Designing a nanobody against a cyclophilin-like domain

A tryptophan on a surface loop is the landmark of this site on a cyclophilin-like domain-containing protein from Pseudomonadota. Nearby strands supply several tyrosines and a glutamate. The binder is a 124-residue nanobody. All structures and outcomes here are computed, and none comes from an experiment.

Target sequence: MSNKSTAPARIRLSFDGKQAVVELSDNPASRDFVSMLPLTLNFRDYNGVEKVAYPPRKLSTTGAPFGLTPSVGDFALYAPWGNLVAYYRGFRHSNDLLHLGRFTSGIEELSKMEGEFSVRIEAVQ

Starting nanobody: EVQVVESGGGLVQPGGSLRLSCAASGFTFSSSIGDIAWYRQAPGNQHERVAIIAPDGRTNYRDSVKGRFTISRDNAKNTGYLQMNSLKSEDTAVYYCATNEALRGLGSSSFPYWGQGTQVTVSS

In silico complex, binder last:
Amino acid sequence: MSNKSTAPARIRLSFDGKQAVVELSDNPASRDFVSMLPLTLNFRDYNGVEKVAYPPRKLSTTGAPFGLTPSVGDFALYAPWGNLVAYYRGFRHSNDLLHLGRFTSGIEELSKMEGEFSVRIEAVQ
Amino acid sequence: EVQVVESGGGLVQPGGSLRLSCAASGFTFSSSIGDIAWYRQAPGNQHERVAIIAPDGRTNYRDSVKGRFTISRDNAKNTGYLQMNSLKSEDTAVYYCATNEALRGLGSSSFPYWGQGTQVTVSS
Repeated sequence: MSNKSTAPARIRLSFDGKQAVVELSDNPASRDFVSMLPLTLNFRDYNGVEKVAYPPRKLSTTGAPFGLTPSVGDFALYAPWGNLVAYYRGFRHSNDLLHLGRFTSGIEELSKMEGEFSVRIEAVQ
Repeated sequence: EVQVVESGGGLVQPGGSLRLSCAASGFTFSSSIGDIAWYRQAPGNQHERVAIIAPDGRTNYRDSVKGRFTISRDNAKNTGYLQMNSLKSEDTAVYYCATNEALRGLGSSSFPYWGQGTQVTVSS
């Protein structure tokens, strides 16, 4: 019996008639996030570098590697408060960040959204 | 312009205590101080977060300081505090206060506003 082929898990963010796609890292927190999908979350801009949202519960971080120097397109978890972060500019290193994945498309469109806005998140086949 | 100023560092023997203060100013009517975090950096190391407190009082501590350090805040004064007890030589570092602006009472992962640092030295 051959082993299953494993492709990177992907999620799609839909907002304001636009879409973005994130290719997820393979770690326990990313897998826990996928297990909650689909979701609709409110994102909002912070500090001109990131969009933030709070999932309905904290993600499991057991066994997941922490530490990230954010760059454009990083999707991460900030462990102290349990919020999701989508970076559209770089920021200083934090050992409180857990990398969930990277945007493969649509980060620029997400970065242009103002204020608080709804995002539908779903797993992509 | 938002400004952050630390004070209260110094030289102390092992087992001693210090209280650090972080005074923030320059917020507008439409904004308020958000999270207050204390970071530290020893020579040759990265900054590490020691403690953080949200506007609503939720806290999180680095494991190595739990039970010894207490973060608190006075929102009316835009001031944060780090009470450091039972100090050890490995606590020697420059301590930085970092802040952000509140997101409708929620915290954030970004800290755009940093003080200049205050030296804490624990030695006999």

Numbering is sequential along each chain, with no antibody scheme applied. At the start, the binder's CDR1 and CDR2 loops gather around the target tryptophan, W81, while CDR3 lies across target Y46, E50 and F91. Each candidate mutates the working design, the best binder so far.

1. Is N60H+L106V predicted to bind worse than the start, where binder N60 rests on target P80 and binder L106 on target Y54? Yes, far worse. No reliable bound structure emerges, so the loss cannot be traced to either mutation.

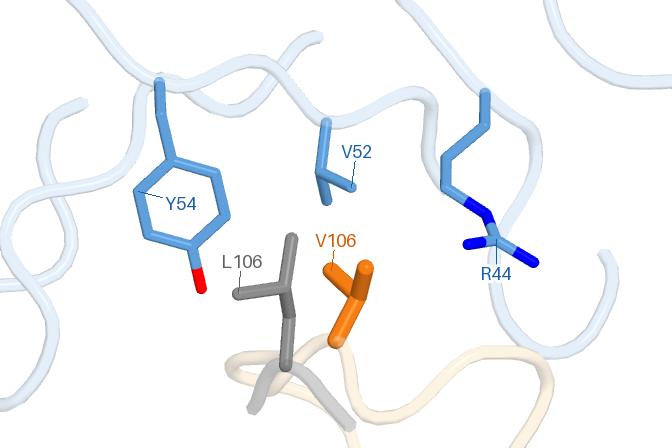
Binder L106V beside target R44, V52 and Y54, with the old side chain gray, the new one orange and target residues blue. Only one of the repeated predictions is pictured each time, with dashes for its possible hydrogen bonds; the text goes by what most predictions agree on, which may be fewer bonds.

2. Binder I52 lies against target W81, and the backbone of binder L103 hydrogen-bonds to target R44. Could I52D+L103E cost some grip? Yes, the predicted grip loosens greatly, and the binder's placement becomes uncertain. A carboxylate may be a poor substitute for a hydrophobic group against tryptophan, though I52D is not tested alone.

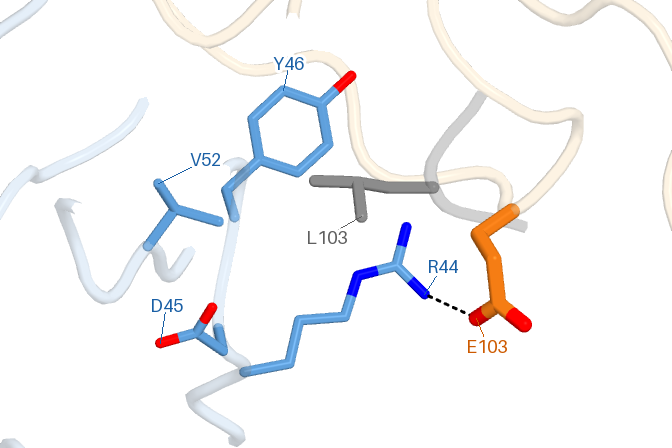
Binder L103E with target R44, D45, Y46 and V52.

3. Binder D35 both hydrogen-bonds to target W81 and sits against it, while binder I53 only grazes it. Is D35Y+I53D favourable or unfavourable? Strongly unfavourable in the prediction, with no dependable complex to inspect. Tyrosine may crowd the tryptophan, or the new aspartate may unsettle CDR2.

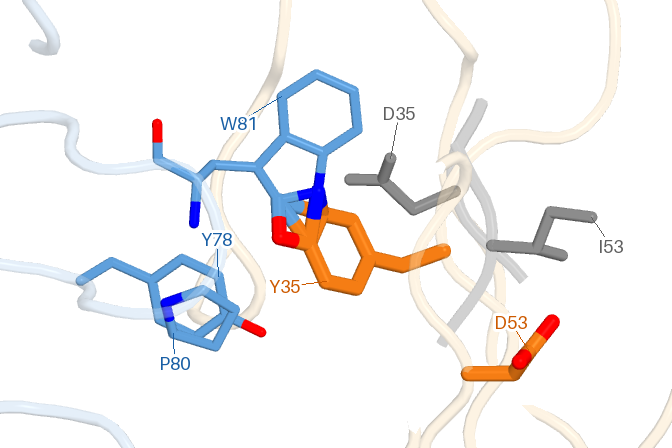
Binder D35Y+I53D with target Y78, P80 and W81.

4. Binder G107 makes a backbone hydrogen bond to target Y54, and binder S110 bonds to target E50 while touching Y46 and F91. Does G107I+S110L bind worse than the working design? Yes, predicted binding is weaker. The modelled arrangement is too uncertain to show why.

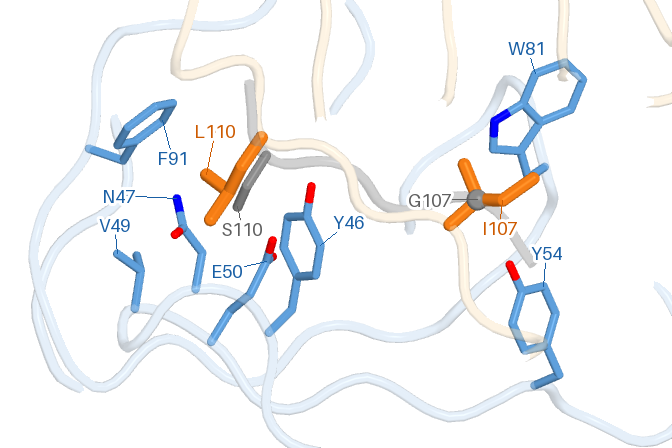
Binder G107I+S110L with target Y46, E50, Y54 and F91.

5. Could A54I+G107V loosen the hold, given that binder A54 meets target W81 and binder G107 bonds to target Y54? Yes, the computed hold is much weaker, and the start remains the working design. There is no trustworthy structure, so crowding of the tryptophan by isoleucine is only a possibility.

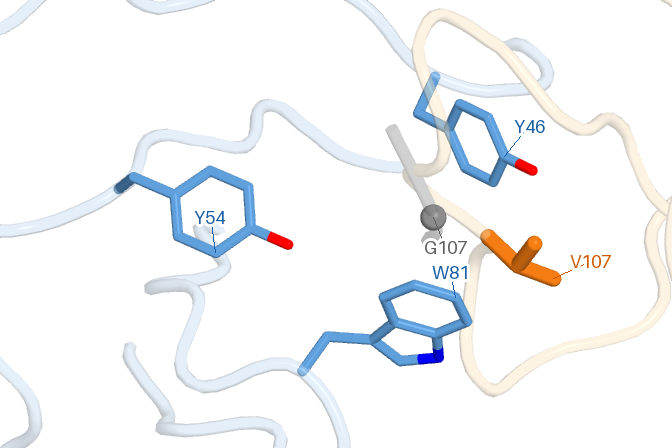
Binder G107V with target Y46, Y54 and W81.

6. Binder E101 bonds through its backbone to target Y46, and binder S110 bonds to target E50 beside Y46 and F91. Does E101K+S110I help or hurt? It helps predicted binding, and both mutations enter the working design. The lysine keeps the backbone bond. The isoleucine gives up serine's hydrogen bonds and nestles among target Y46, V49, E50 and F91, while binder P112 leaves target N47. Filling this largely hydrophobic patch plausibly outweighs those losses, although the charge reversal may also contribute.

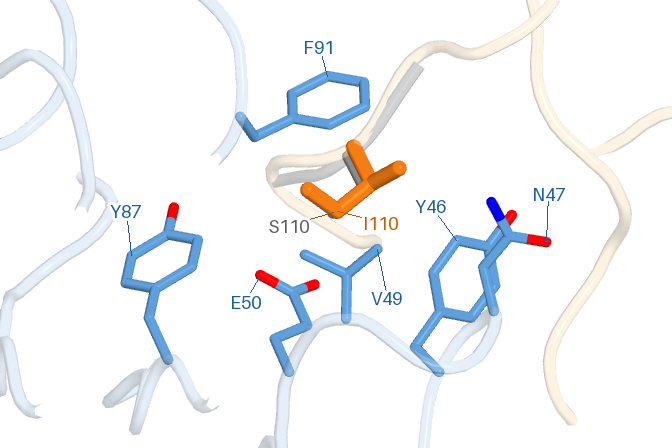
Binder S110I with target Y46, V49, E50 and F91.

7. Binder I53 skims target W81, and binder L106 now leans on target R44 and Y54. Is I53L+L106R a poorer binder? Yes, by prediction, and it is dropped. The new leucine finds no stable partner, and the arginine only brushes target Y46 and Y54. Binder D35, N100 and L103 also lose packing. Repulsion between the new arginine and target R44 may play a part.

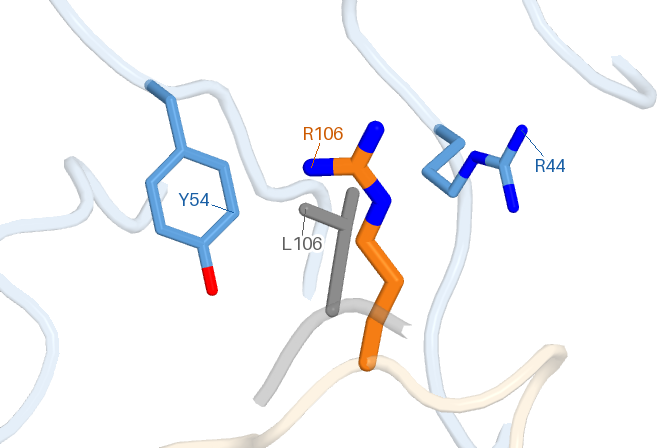
Binder L106R with target R44 and Y54.

8. Binder L103 now rests on target R44 and Y46, and binder G107 still bonds to target Y54. Might L103R+G107S weaken the grip? Yes, the modelled grip slackens, so neither is kept. The serine preserves the backbone bond and reaches target W81, and binder L106 gains target Y46. The arginine, however, holds target Y46 but loses R44, perhaps because like charges repel.

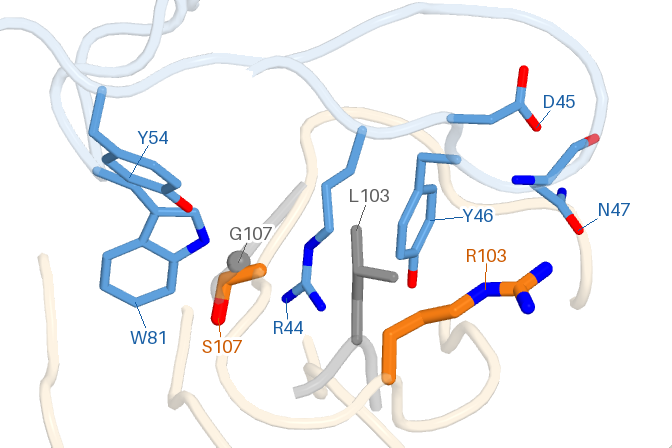
Binder L103R+G107S with target R44, Y46, Y54 and W81.

9. Next to binder G107 and its bond to target Y54, binder S108 touches target Y46 and hydrogen-bonds to E50. Is G107I+S108G good or bad for binding? Good, according to the prediction, and both are carried forward. Yet both hydrogen bonds disappear: the isoleucine merely grazes target Y46, and the glycine lightly meets target Y46, E50, V52 and Y78. Binder L103 shifts from target R44 to N47, binder L106 shifts from target Y54 to Y46, and binder N100 leaves target Y46. The contacts offer no clear explanation, but moving the flexible glycine may let CDR3 settle with less strain.

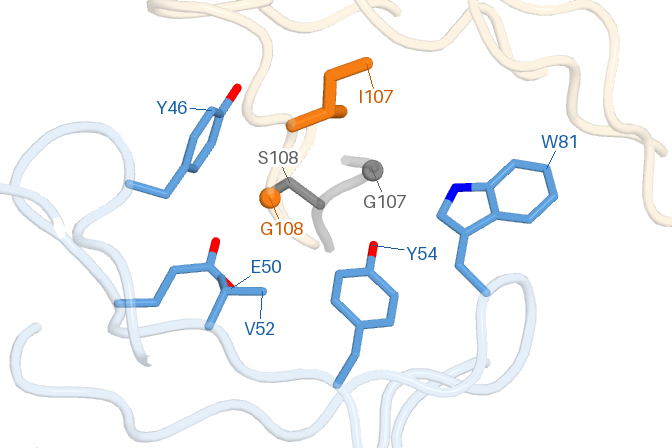
Binder G107I+S108G with target Y46, E50, V52 and Y54.

10. Does G108R make binding worse by replacing the glycine that skims target Y46, E50, V52 and Y78? Yes, predicted binding is far worse, and no credible complex forms in the model. Arginine could in principle pair with target E50, but it probably lacks room, or the loop needs glycine's flexibility.

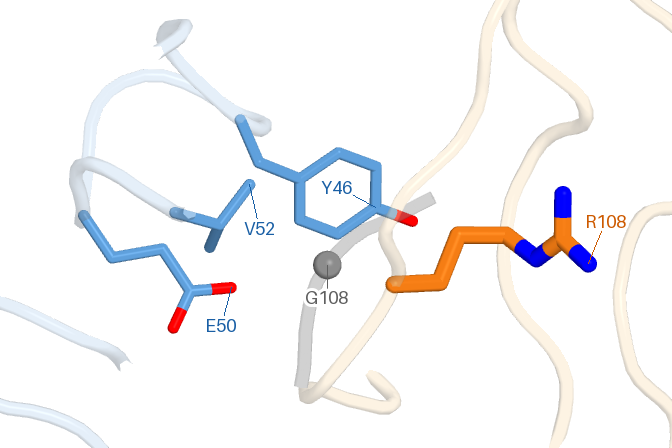
Binder G108R with target Y46, E50 and V52.

11. Binder G105 just reaches target R44, and the backbone of binder F111 bonds to target R92. Could G105A+F111L cost the binder some of its hold? Yes, the predicted loss is large. The alanine has no consistent contact, and the leucine loses the bond, only brushing target Y78 and F91. Binder I110 trades target Y46 for Y87, suggesting that one or both mutations displace the loop.

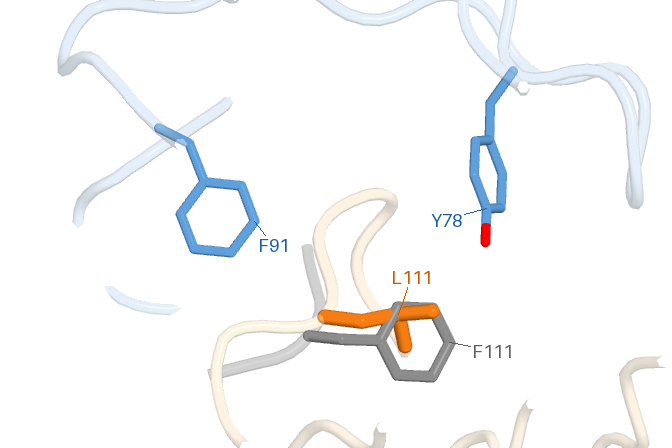
Binder F111L with target Y78 and F91.

12. Binder L106 lies against target R44, Y46 and V52, with binder G108 lightly touching the same strands. Is L106Q+G108S favourable or unfavourable? Very unfavourable, as computed. The glutamine keeps target R44 and Y46, the serine regains target Y46 and the E50 bond, and binder I107 reaches target W81. However, binder D35 loses both its bond and its packing with that tryptophan, and binder L103 leaves target N47. The local gains seem to come at the expense of the wider fit.

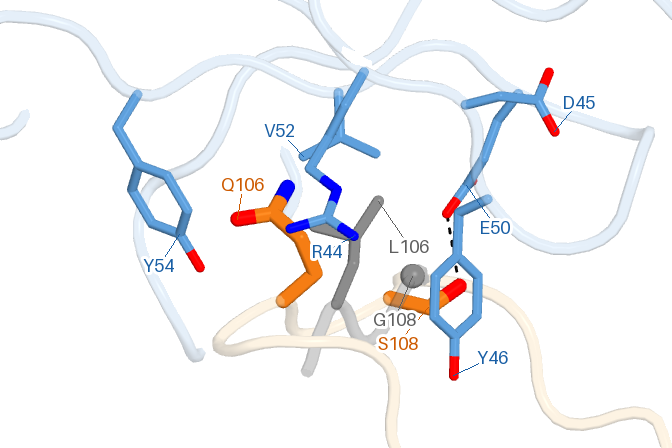
Binder L106Q+G108S with target R44, Y46, E50 and V52.

13. Is D35T+L103M worse than the working design, where binder D35 bonds to target W81 and binder L103 covers target Y46 and N47? Yes, it is predicted to be much worse. The threonine scarcely reaches the tryptophan, while the methionine keeps target Y46 and adds a backbone bond to R44. Binder N100 and I107 gain contacts, and binder R49 loses its packing against target D96. The missing bond to the tryptophan is a likely cause, though it is not isolated.

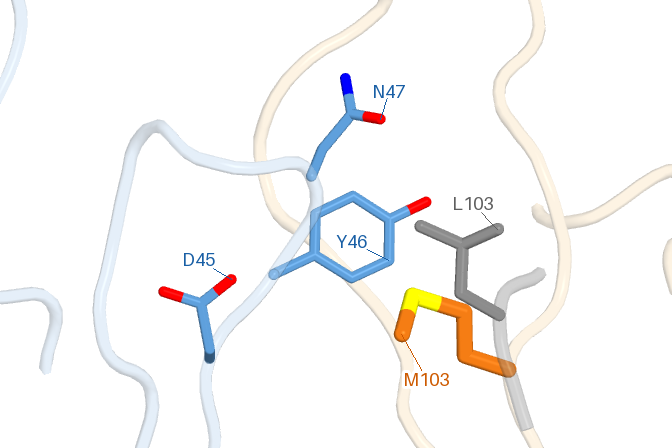
Binder L103M with target D45, Y46 and N47.

14. Could the reversion I110S loosen the grip by removing the isoleucine seated among target Y46, V49 and F91? Yes, the predicted grip weakens, so isoleucine stays. Serine recovers a hydrogen bond to target E50 but packs only against F91. This single change suggests that hydrophobic coverage is worth more here than the polar bond.

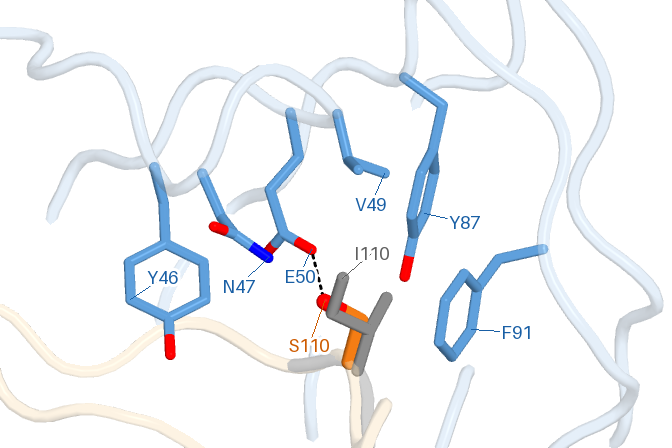
Binder I110S with target Y46, V49, E50 and F91.

15. Does L106V alone help or hurt, shortening the leucine that meets target R44, Y46 and V52? It helps predicted binding and is kept. Valine retains target R44 and Y46 without V52, so added contact does not explain the gain; a compact side chain may simply suit the loop. The same mutation fares badly in candidate 1, which points to N60H or to the different CDR3 around it there.

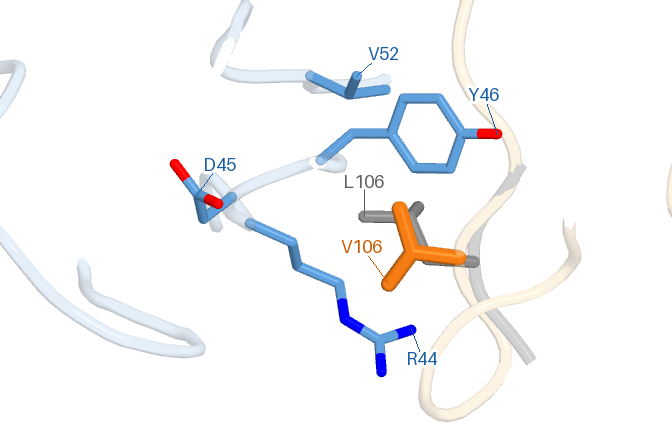
Binder L106V with target R44, D45, Y46 and V52.

The best design overall carries E101K+L106V+G107I+S108G+S110I. It is predicted to bind far better than the start, and its interface is modelled with confidence.

Final nanobody: EVQVVESGGGLVQPGGSLRLSCAASGFTFSSSIGDIAWYRQAPGNQHERVAIIAPDGRTNYRDSVKGRFTISRDNAKNTGYLQMNSLKSEDTAVYYCATNKALRGVIGSIFPYWGQGTQVTVSS

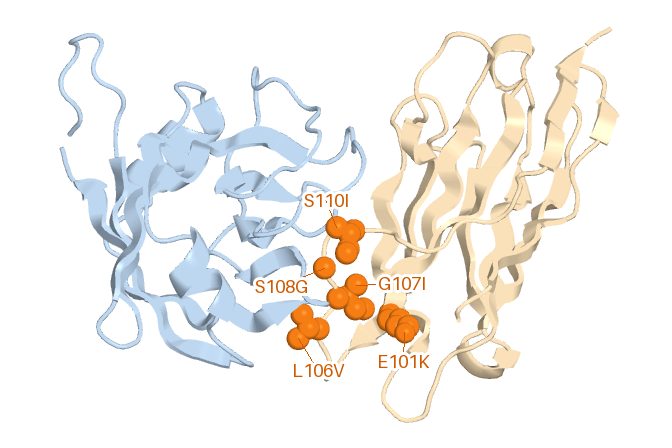
The whole final complex, with the target pale blue, the binder pale orange and side chains that differ from the start as orange spheres.

What does this target want from a binder? Around target W81 and P80, the predictions favour keeping the original cradle: binder D35 for the hydrogen bond, with I52, A54, R58 and N60 for packing. Every candidate that alters this group fares far worse, though each carries a second mutation.

Around target Y46, they favour aliphatic side chains on the binder: leucine at 103, valine at 106 and isoleucine at 110, the last two supported by single mutations. Binder I107 and G108 are favoured as a pair, while the value of K101 alone is unknown. Polar links complete the modelled interface, from binder S109 to target E50 and Y87, from the binder F111 backbone to target R92, and from binder R49 to target D96.

The predictions argue against arginine at binder position 108 and, less directly, against charged or polar replacements at 103 and 106 or changing G105 and F111 together. They also discourage gaining a hydrogen bond to target E50 at the cost of hydrophobic packing or the hold on target W81.